# Fitting a nanobody to a KaiB domain

This site on a bacterial KaiB domain-containing protein posed a problem of mixed chemistry. Hydrophobic side chains lay among the acids and lysines of a helix, beside a histidine-bearing loop and a strand. A binder had to cover the greasy parts without stranding polar groups away from water.

The target sequence: MENVESYEPVQALASNDHWEFKLYVAGHTDRSIKAFENLKKVCEEYLREQYNIEVIDLLENPQIAKQDQIIALPTLVRKLPTPFKKIIGDLSNKEKILVGLEIHKVYTNQGGDQL

The starting nanobody: EVQLVESGGGVVQPGGSLRLSCAASGFTLSVYAMYWYRQAAGIERELIASIIGDTNTKYVDSVKGRFTISRDNSENTMYLQMNSLRAEDTGLYYCARPIDNDDDDDDDPSKRQYYWGQGTLVTVSS

The predicted pose of the binder on its target:
Amino acid sequence: MENVESYEPVQALASNDHWEFKLYVAGHTDRSIKAFENLKKVCEEYLREQYNIEVIDLLENPQIAKQDQIIALPTLVRKLPTPFKKIIGDLSNKEKILVGLEIHKVYTNQGGDQL
Amino acid sequence: EVQLVESGGGVVQPGGSLRLSCAASGFTLSVYAMYWYRQAAGIERELIASIIGDTNTKYVDSVKGRFTISRDNSENTMYLQMNSLRAEDTGLYYCARPIDNDDDDDDDPSKRQYYWGQGTLVTVSS
């Protein structure tokens, strides 16, 4: 199973500048909702229509947890750009998301510029 | 300011259909999980449907197979298609959006605060 229907037309930017995420959840819990909202906000601010988020509910498809090696929920996996990156949790720390996903508006670690 | 405006309610006979709309303003609807609740007279509000992203949907058993939640991000509007309506579906229908809460890792939806619309009335009677 793969997320290739997310072949979204990359707007004016050409083919290689799009991001693909899978967000694995266990139903619509508060943590799952927070994870989606936090991810979507980051994507809207920094990736401007150049991304796709697929939400995968492991209560409905529990076999996927083994196939995709998901051991905790919620879990975010960046599929594109490669290599894959995983972040576990509700994604409440925006700076850790930006660094962990290597989004190119990277903040410095000097403390005064981490917006 | 965040606003949600429901519409599309009305009087319908059993077995009929209605489509409710929830027009959102003051925020981008696609960023948030969205909910439909209903409230019959003398009863607490009941969560009936929720949607995360464009296609990850959940329903309570009493409406599963009859109701479909969806959204149109270009219109910033969420919908509830209600088919095969029954008398027990009569009530005031609300859409809801969670209020941002960055400090909690609590996964209990009953503790989360929501913005609510004013509701749209659905009456199923012969």

All structures and effects on binding described here were computed, and none was measured. Residues were numbered sequentially along each chain, without an antibody numbering scheme. Each mutant was made from, and compared with, the incumbent, the best design up to that point.

## The CDR1 and CDR3 loops

The first mutant, Y32W/R112N, enlarged an aromatic ring in CDR1 and removed a positive charge from CDR3. Neither old residue had assignable contacts, because the starting nanobody could not be placed reliably on the target. The mutant underperformed in silico and was dropped. Its placement was also uncertain, so no contact explained the result, and neither mutation could be blamed alone.

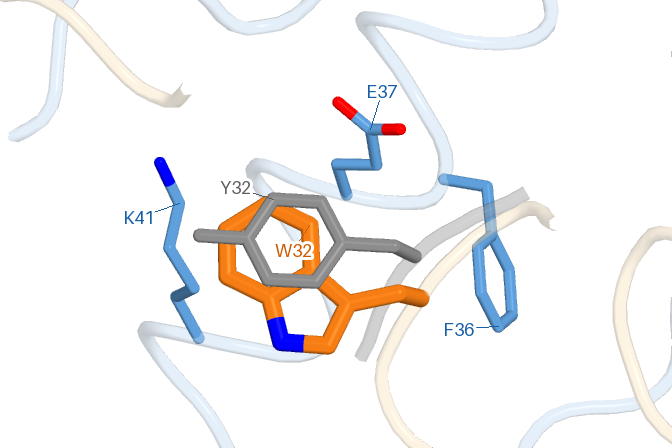
Binder Y32W near target F36, E37 and K41, with the old side chain gray, the new one orange and target residues blue. In every panel, a dashed line is a polar contact in that particular model; the text goes by what most predictions agree on, which may be fewer bonds.

S30D/P98L added an acid to CDR1 and replaced a CDR3 proline with leucine, again at positions with no known partners. The modelled interface improved greatly, and this mutant became the incumbent. In the pose that now emerged, binder D30 formed a salt bridge with target K40, while binder L98 had no consistent partner. The charge pair may have anchored CDR1, or losing proline may have freed the CDR3 backbone, but the mutations were never tested apart.

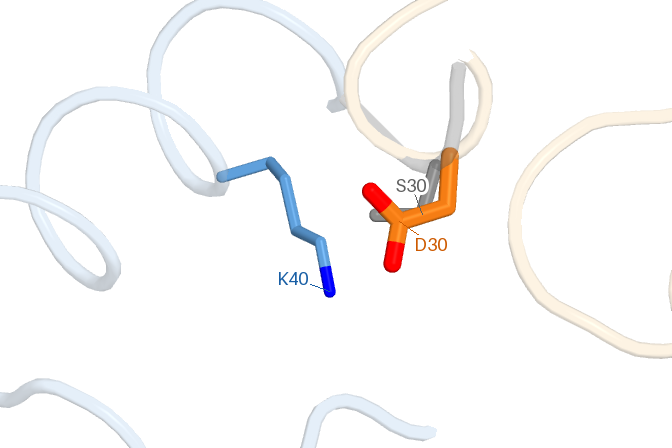
Binder S30D beside target K40.

D102Y put a tyrosine in place of a CDR3 aspartate that had no persistent contact with the target. The mutation was expected to reduce affinity and was not kept. The ring only grazed target K34, so it probably buried too little surface to repay the loss of a well-solvated acid near a lysine.

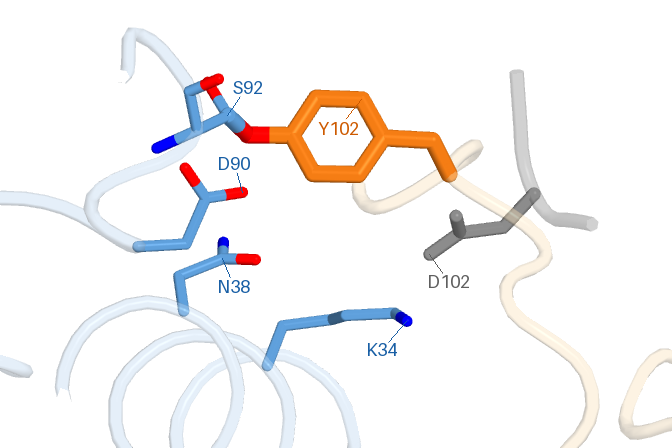
Binder D102Y with target K34, N38, D90 and S92.

## CDR2 and CDR1 along the loop, strand and helix

N56K lengthened and charged a CDR2 residue that had hydrogen-bonded to target H28 through backbone and side chain while resting against target V55. The modelled interaction became far weaker, and the incumbent stood. No dependable pose remained, suggesting that lysine was too long, or its charge unwelcome, beside the histidine.

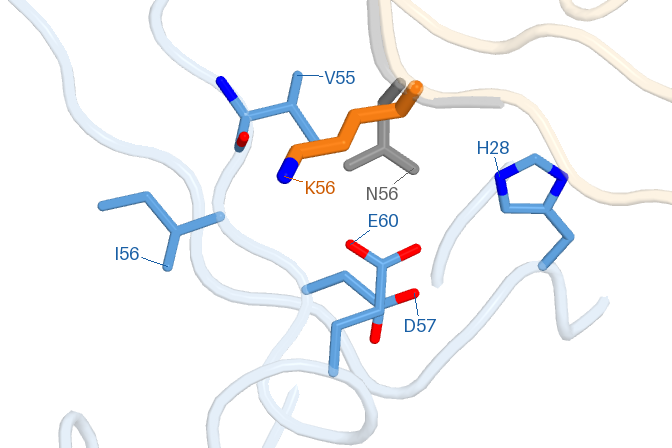
Binder N56K with target H28, V55, I56, D57 and E60.

In CDR1, Y32V substituted a short, branched side chain for a ring that lay against target E37 and K41. This was predicted to destabilize the complex severely, so tyrosine stayed. The mutant could not be positioned with confidence. A flat ring can cover the hydrocarbon stems of glutamate and lysine while leaving their charges in water, and valine presumably lacked the reach.

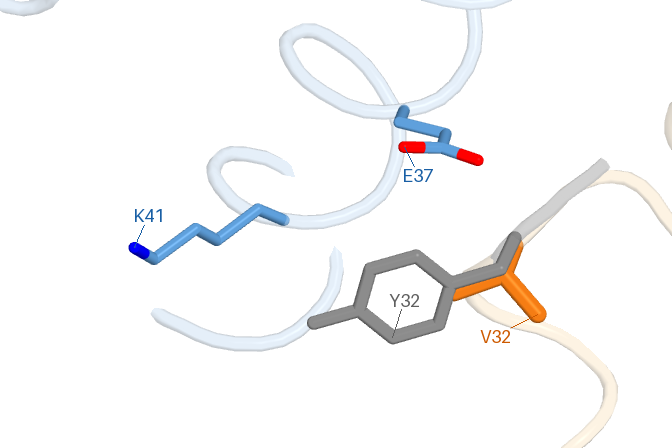
Binder Y32V beside target E37 and K41.

G53Q gave a side chain to a CDR2 glycine that had only brushed target F36. Predicted affinity hardly moved, and glycine was retained. The glutamine nestled against target F36 and V55 and hydrogen-bonded to the backbone of target I53. The cost of ordering and desolvating a flexible amide may have cancelled those gains.

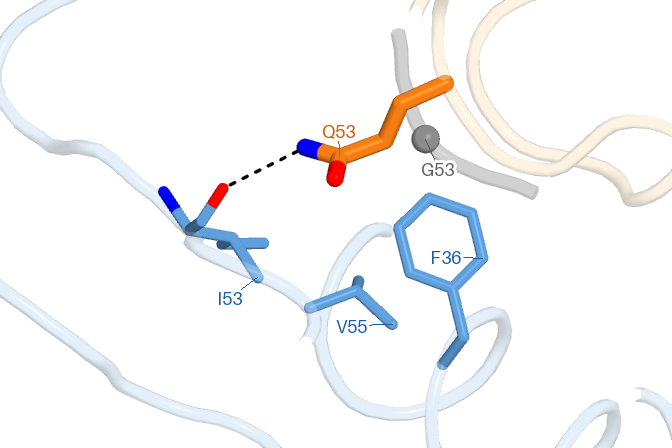
Binder G53Q with target F36, I53 and V55.

N56S shortened the CDR2 asparagine that hydrogen-bonded to target H28 and leaned on target V55. The mutant outperformed the incumbent in silico and replaced it. Serine made the same kinds of contact with the same partners, so the contacts alone did not explain the gain. A compact hydroxyl may have met the histidine with less crowding, which would also fit the result with lysine.

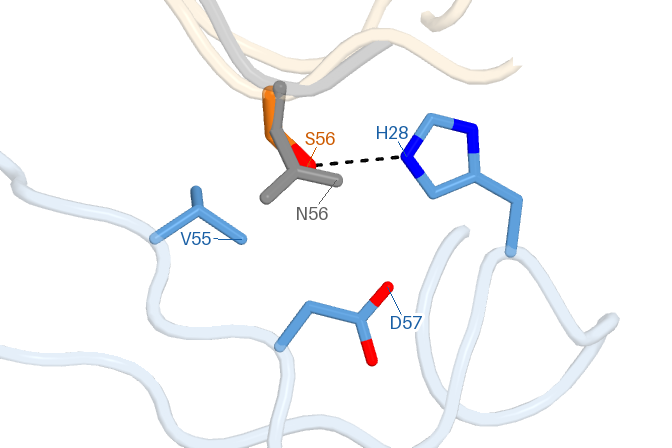
Binder N56S with target H28, V55 and D57.

## Around the start of the helix and the histidine loop

P109E introduced an acid at a CDR3 proline that lightly touched target D30. The modelled interaction was essentially unchanged, and the mutation was set aside. The glutamate sat near the like charge of target D30, where water may have screened the repulsion.

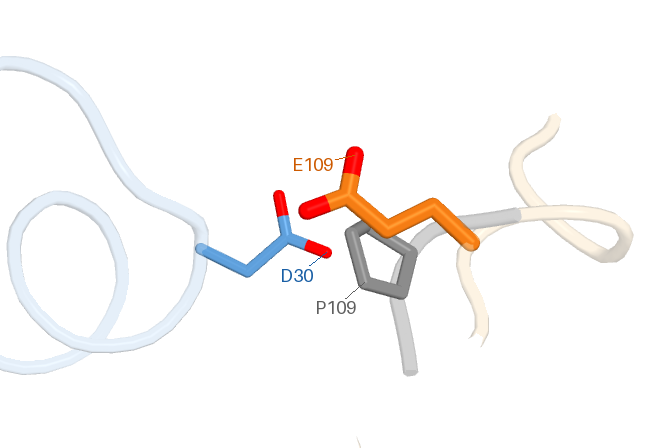
Binder P109E beside target D30.

D106G removed a CDR3 side chain that formed a salt bridge with target K34. In silico, the mutant roughly matched the incumbent and did not displace it. Glycine made only glancing contact with target D30 and K34. The bridge had apparently contributed little, as often happens when both charges can be satisfied by water.

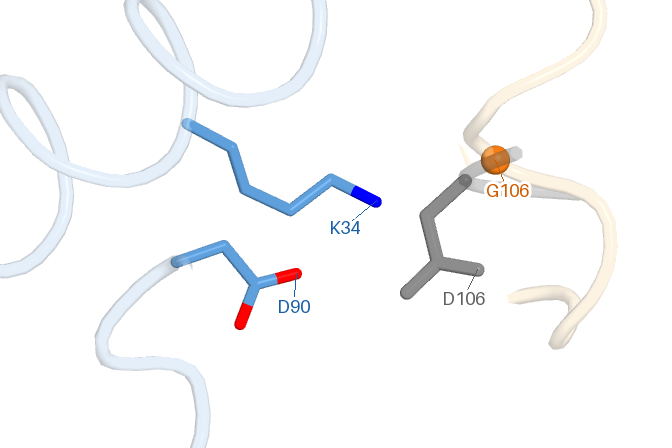
Binder D106G with target K34 and D90.

R112Y exchanged the CDR3 arginine paired with target D30 for a neutral aromatic residue. The modelled interface deteriorated sharply, and arginine was kept. The mutant had no trustworthy pose. This salt bridge probably helped hold CDR3 in place, although a poor fit of the ring could also have contributed.

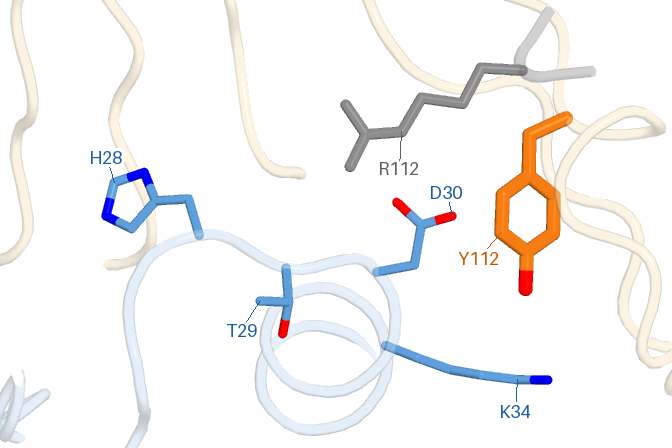
Binder R112Y, laid onto the earlier design's pose, with target H28, T29, D30 and K34.

Back in CDR2, S56V placed a hydrophobic side chain where serine hydrogen-bonded to target H28 and touched target V55. It was expected to reduce affinity greatly and was discarded. Valine preserved the backbone hydrogen bond and pressed against target H28, V55 and D57, but the side-chain hydrogen bond vanished. Binder K58 also lost its salt bridge with target D57, while binder D107 gained one with target K34. Taken together, the variants at binder position 56 suggested a need for a short, neutral side chain able to hydrogen-bond.

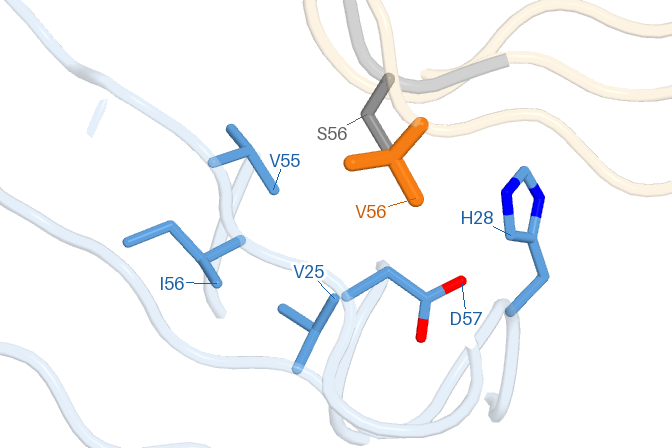
Binder S56V with target V25, H28, V55, I56 and D57.

D108H changed a CDR3 aspartate that had no regular partner on the target. The predicted stability of the complex stayed about level, leaving the incumbent in place. Histidine found no partner either, so the position probably faced solvent.

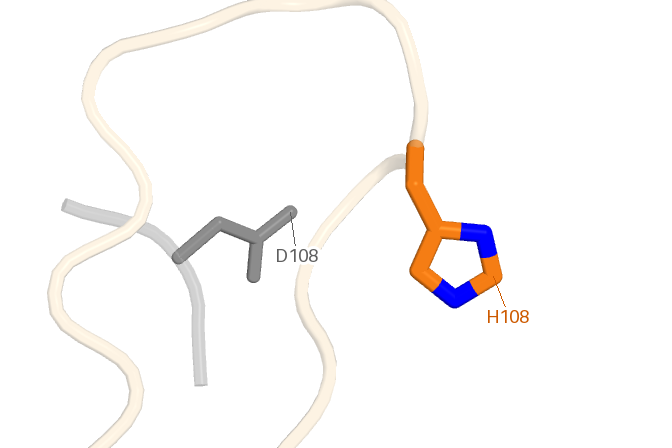
Binder D108H, with the old binder laid onto the new pose and no target residue close enough to be drawn.

## Packing against target I33 and H28

Y35F removed the hydroxyl from a CDR1 tyrosine that had skimmed target I33. The modelled interaction got stronger, and the mutation was carried forward. Phenylalanine now packed against target I33, as did binder L98, and binder R112 gained a hydrogen bond to the backbone of target H28. Without a hydroxyl to accommodate, the hydrophobic side chains probably closed more snugly around the isoleucine.

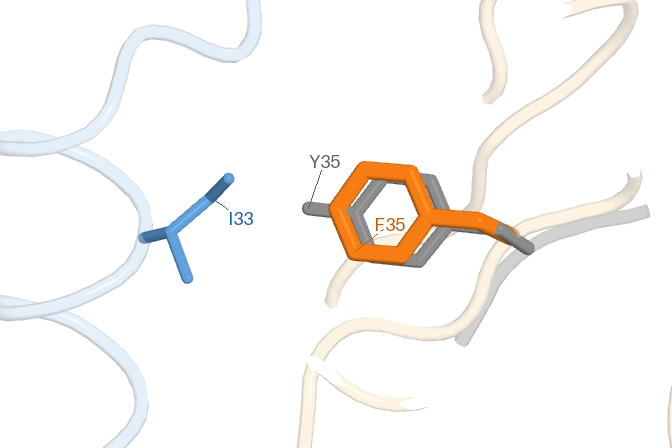
Binder Y35F beside target I33.

K58Y replaced a CDR2 lysine that lay along target H28 and formed salt bridges with target D57 and E60. Expected affinity was much the same, and lysine remained. Tyrosine kept the contact with target H28 but gave up the bridges. Either they were worth little, or packing a ring against the histidine made up for them.

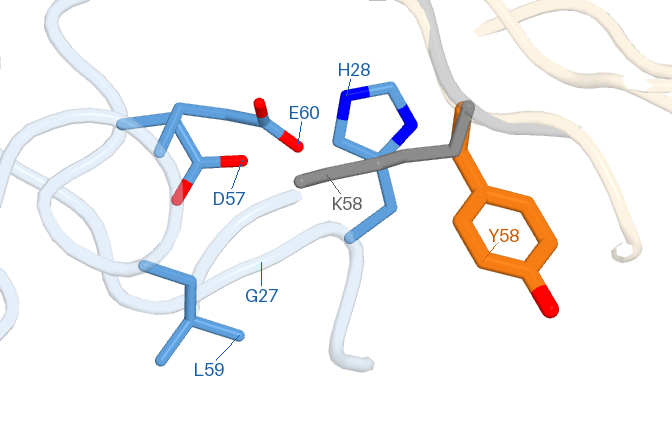
Binder K58Y with target G27, H28, D57, L59 and E60.

F35W enlarged the CDR1 ring that sat against target I33. The change was predicted to destabilize the complex and was rejected. Tryptophan still contacted target I33, but binder L98 no longer did. The indole may have crowded the leucine out, which would leave phenylalanine the best fit: less polar than tyrosine and smaller than tryptophan.

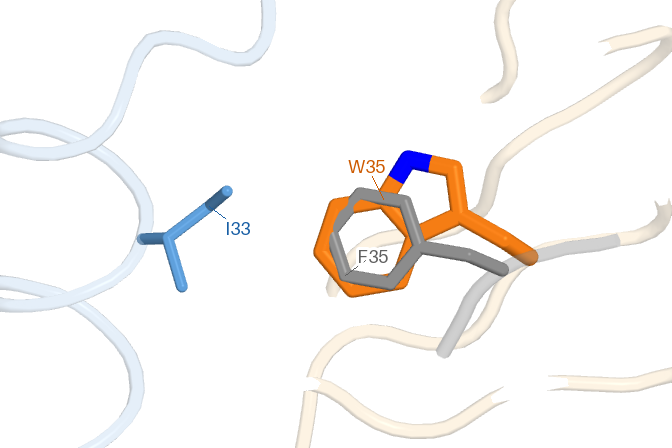
Binder F35W beside target I33.

## The interface as a whole

The best design carried S30D/Y35F/N56S/P98L. It far outperformed the starting nanobody in silico, and its interface was predicted with confidence.

Its sequence: EVQLVESGGGVVQPGGSLRLSCAASGFTLDVYAMFWYRQAAGIERELIASIIGDTSTKYVDSVKGRFTISRDNSENTMYLQMNSLRAEDTGLYYCARLIDNDDDDDDDPSKRQYYWGQGTLVTVSS

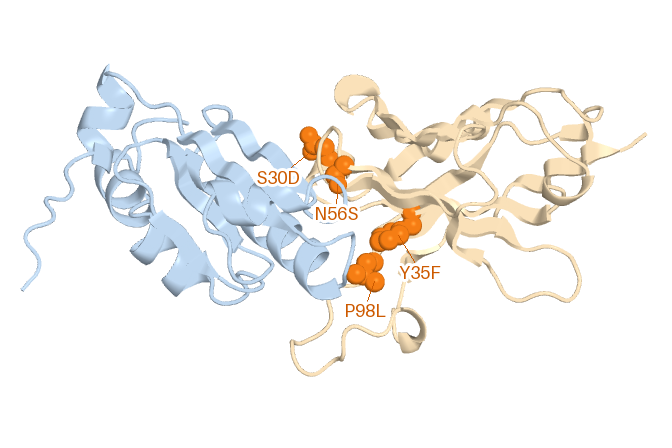
The final complex, with the target pale blue, the binder pale orange and side chains that differ from the start as orange spheres.

The predictions favored a close-fitting hydrophobic cluster around target I33, supplied by binder A33, F35, I52 and L98, with phenylalanine the preferred ring at position 35. At target H28 they favored a small hydrogen-bonding residue at binder position 56. Binder S50 also hydrogen-bonded to that histidine, and either lysine or tyrosine could lie against it from position 58.

Along the helix, the predictions favored binder Y32 across target E37 and K41, and binder R112 opposite target D30. An acid at binder position 30 complemented target K40, though its benefit was never separated from that of P98L. Binder positions 53, 106, 108 and 109 tolerated the substitutions tried without gaining from them.

The changes to avoid in the binder, by these predictions, were lysine or valine at 56, valine at 32, tryptophan at 35, and tyrosine at 102 or 112. Adding bulk never brought a clear computed gain on its own, whereas trimming a side chain at an existing contact did, provided that the smaller residue kept the chemistry its partner needed.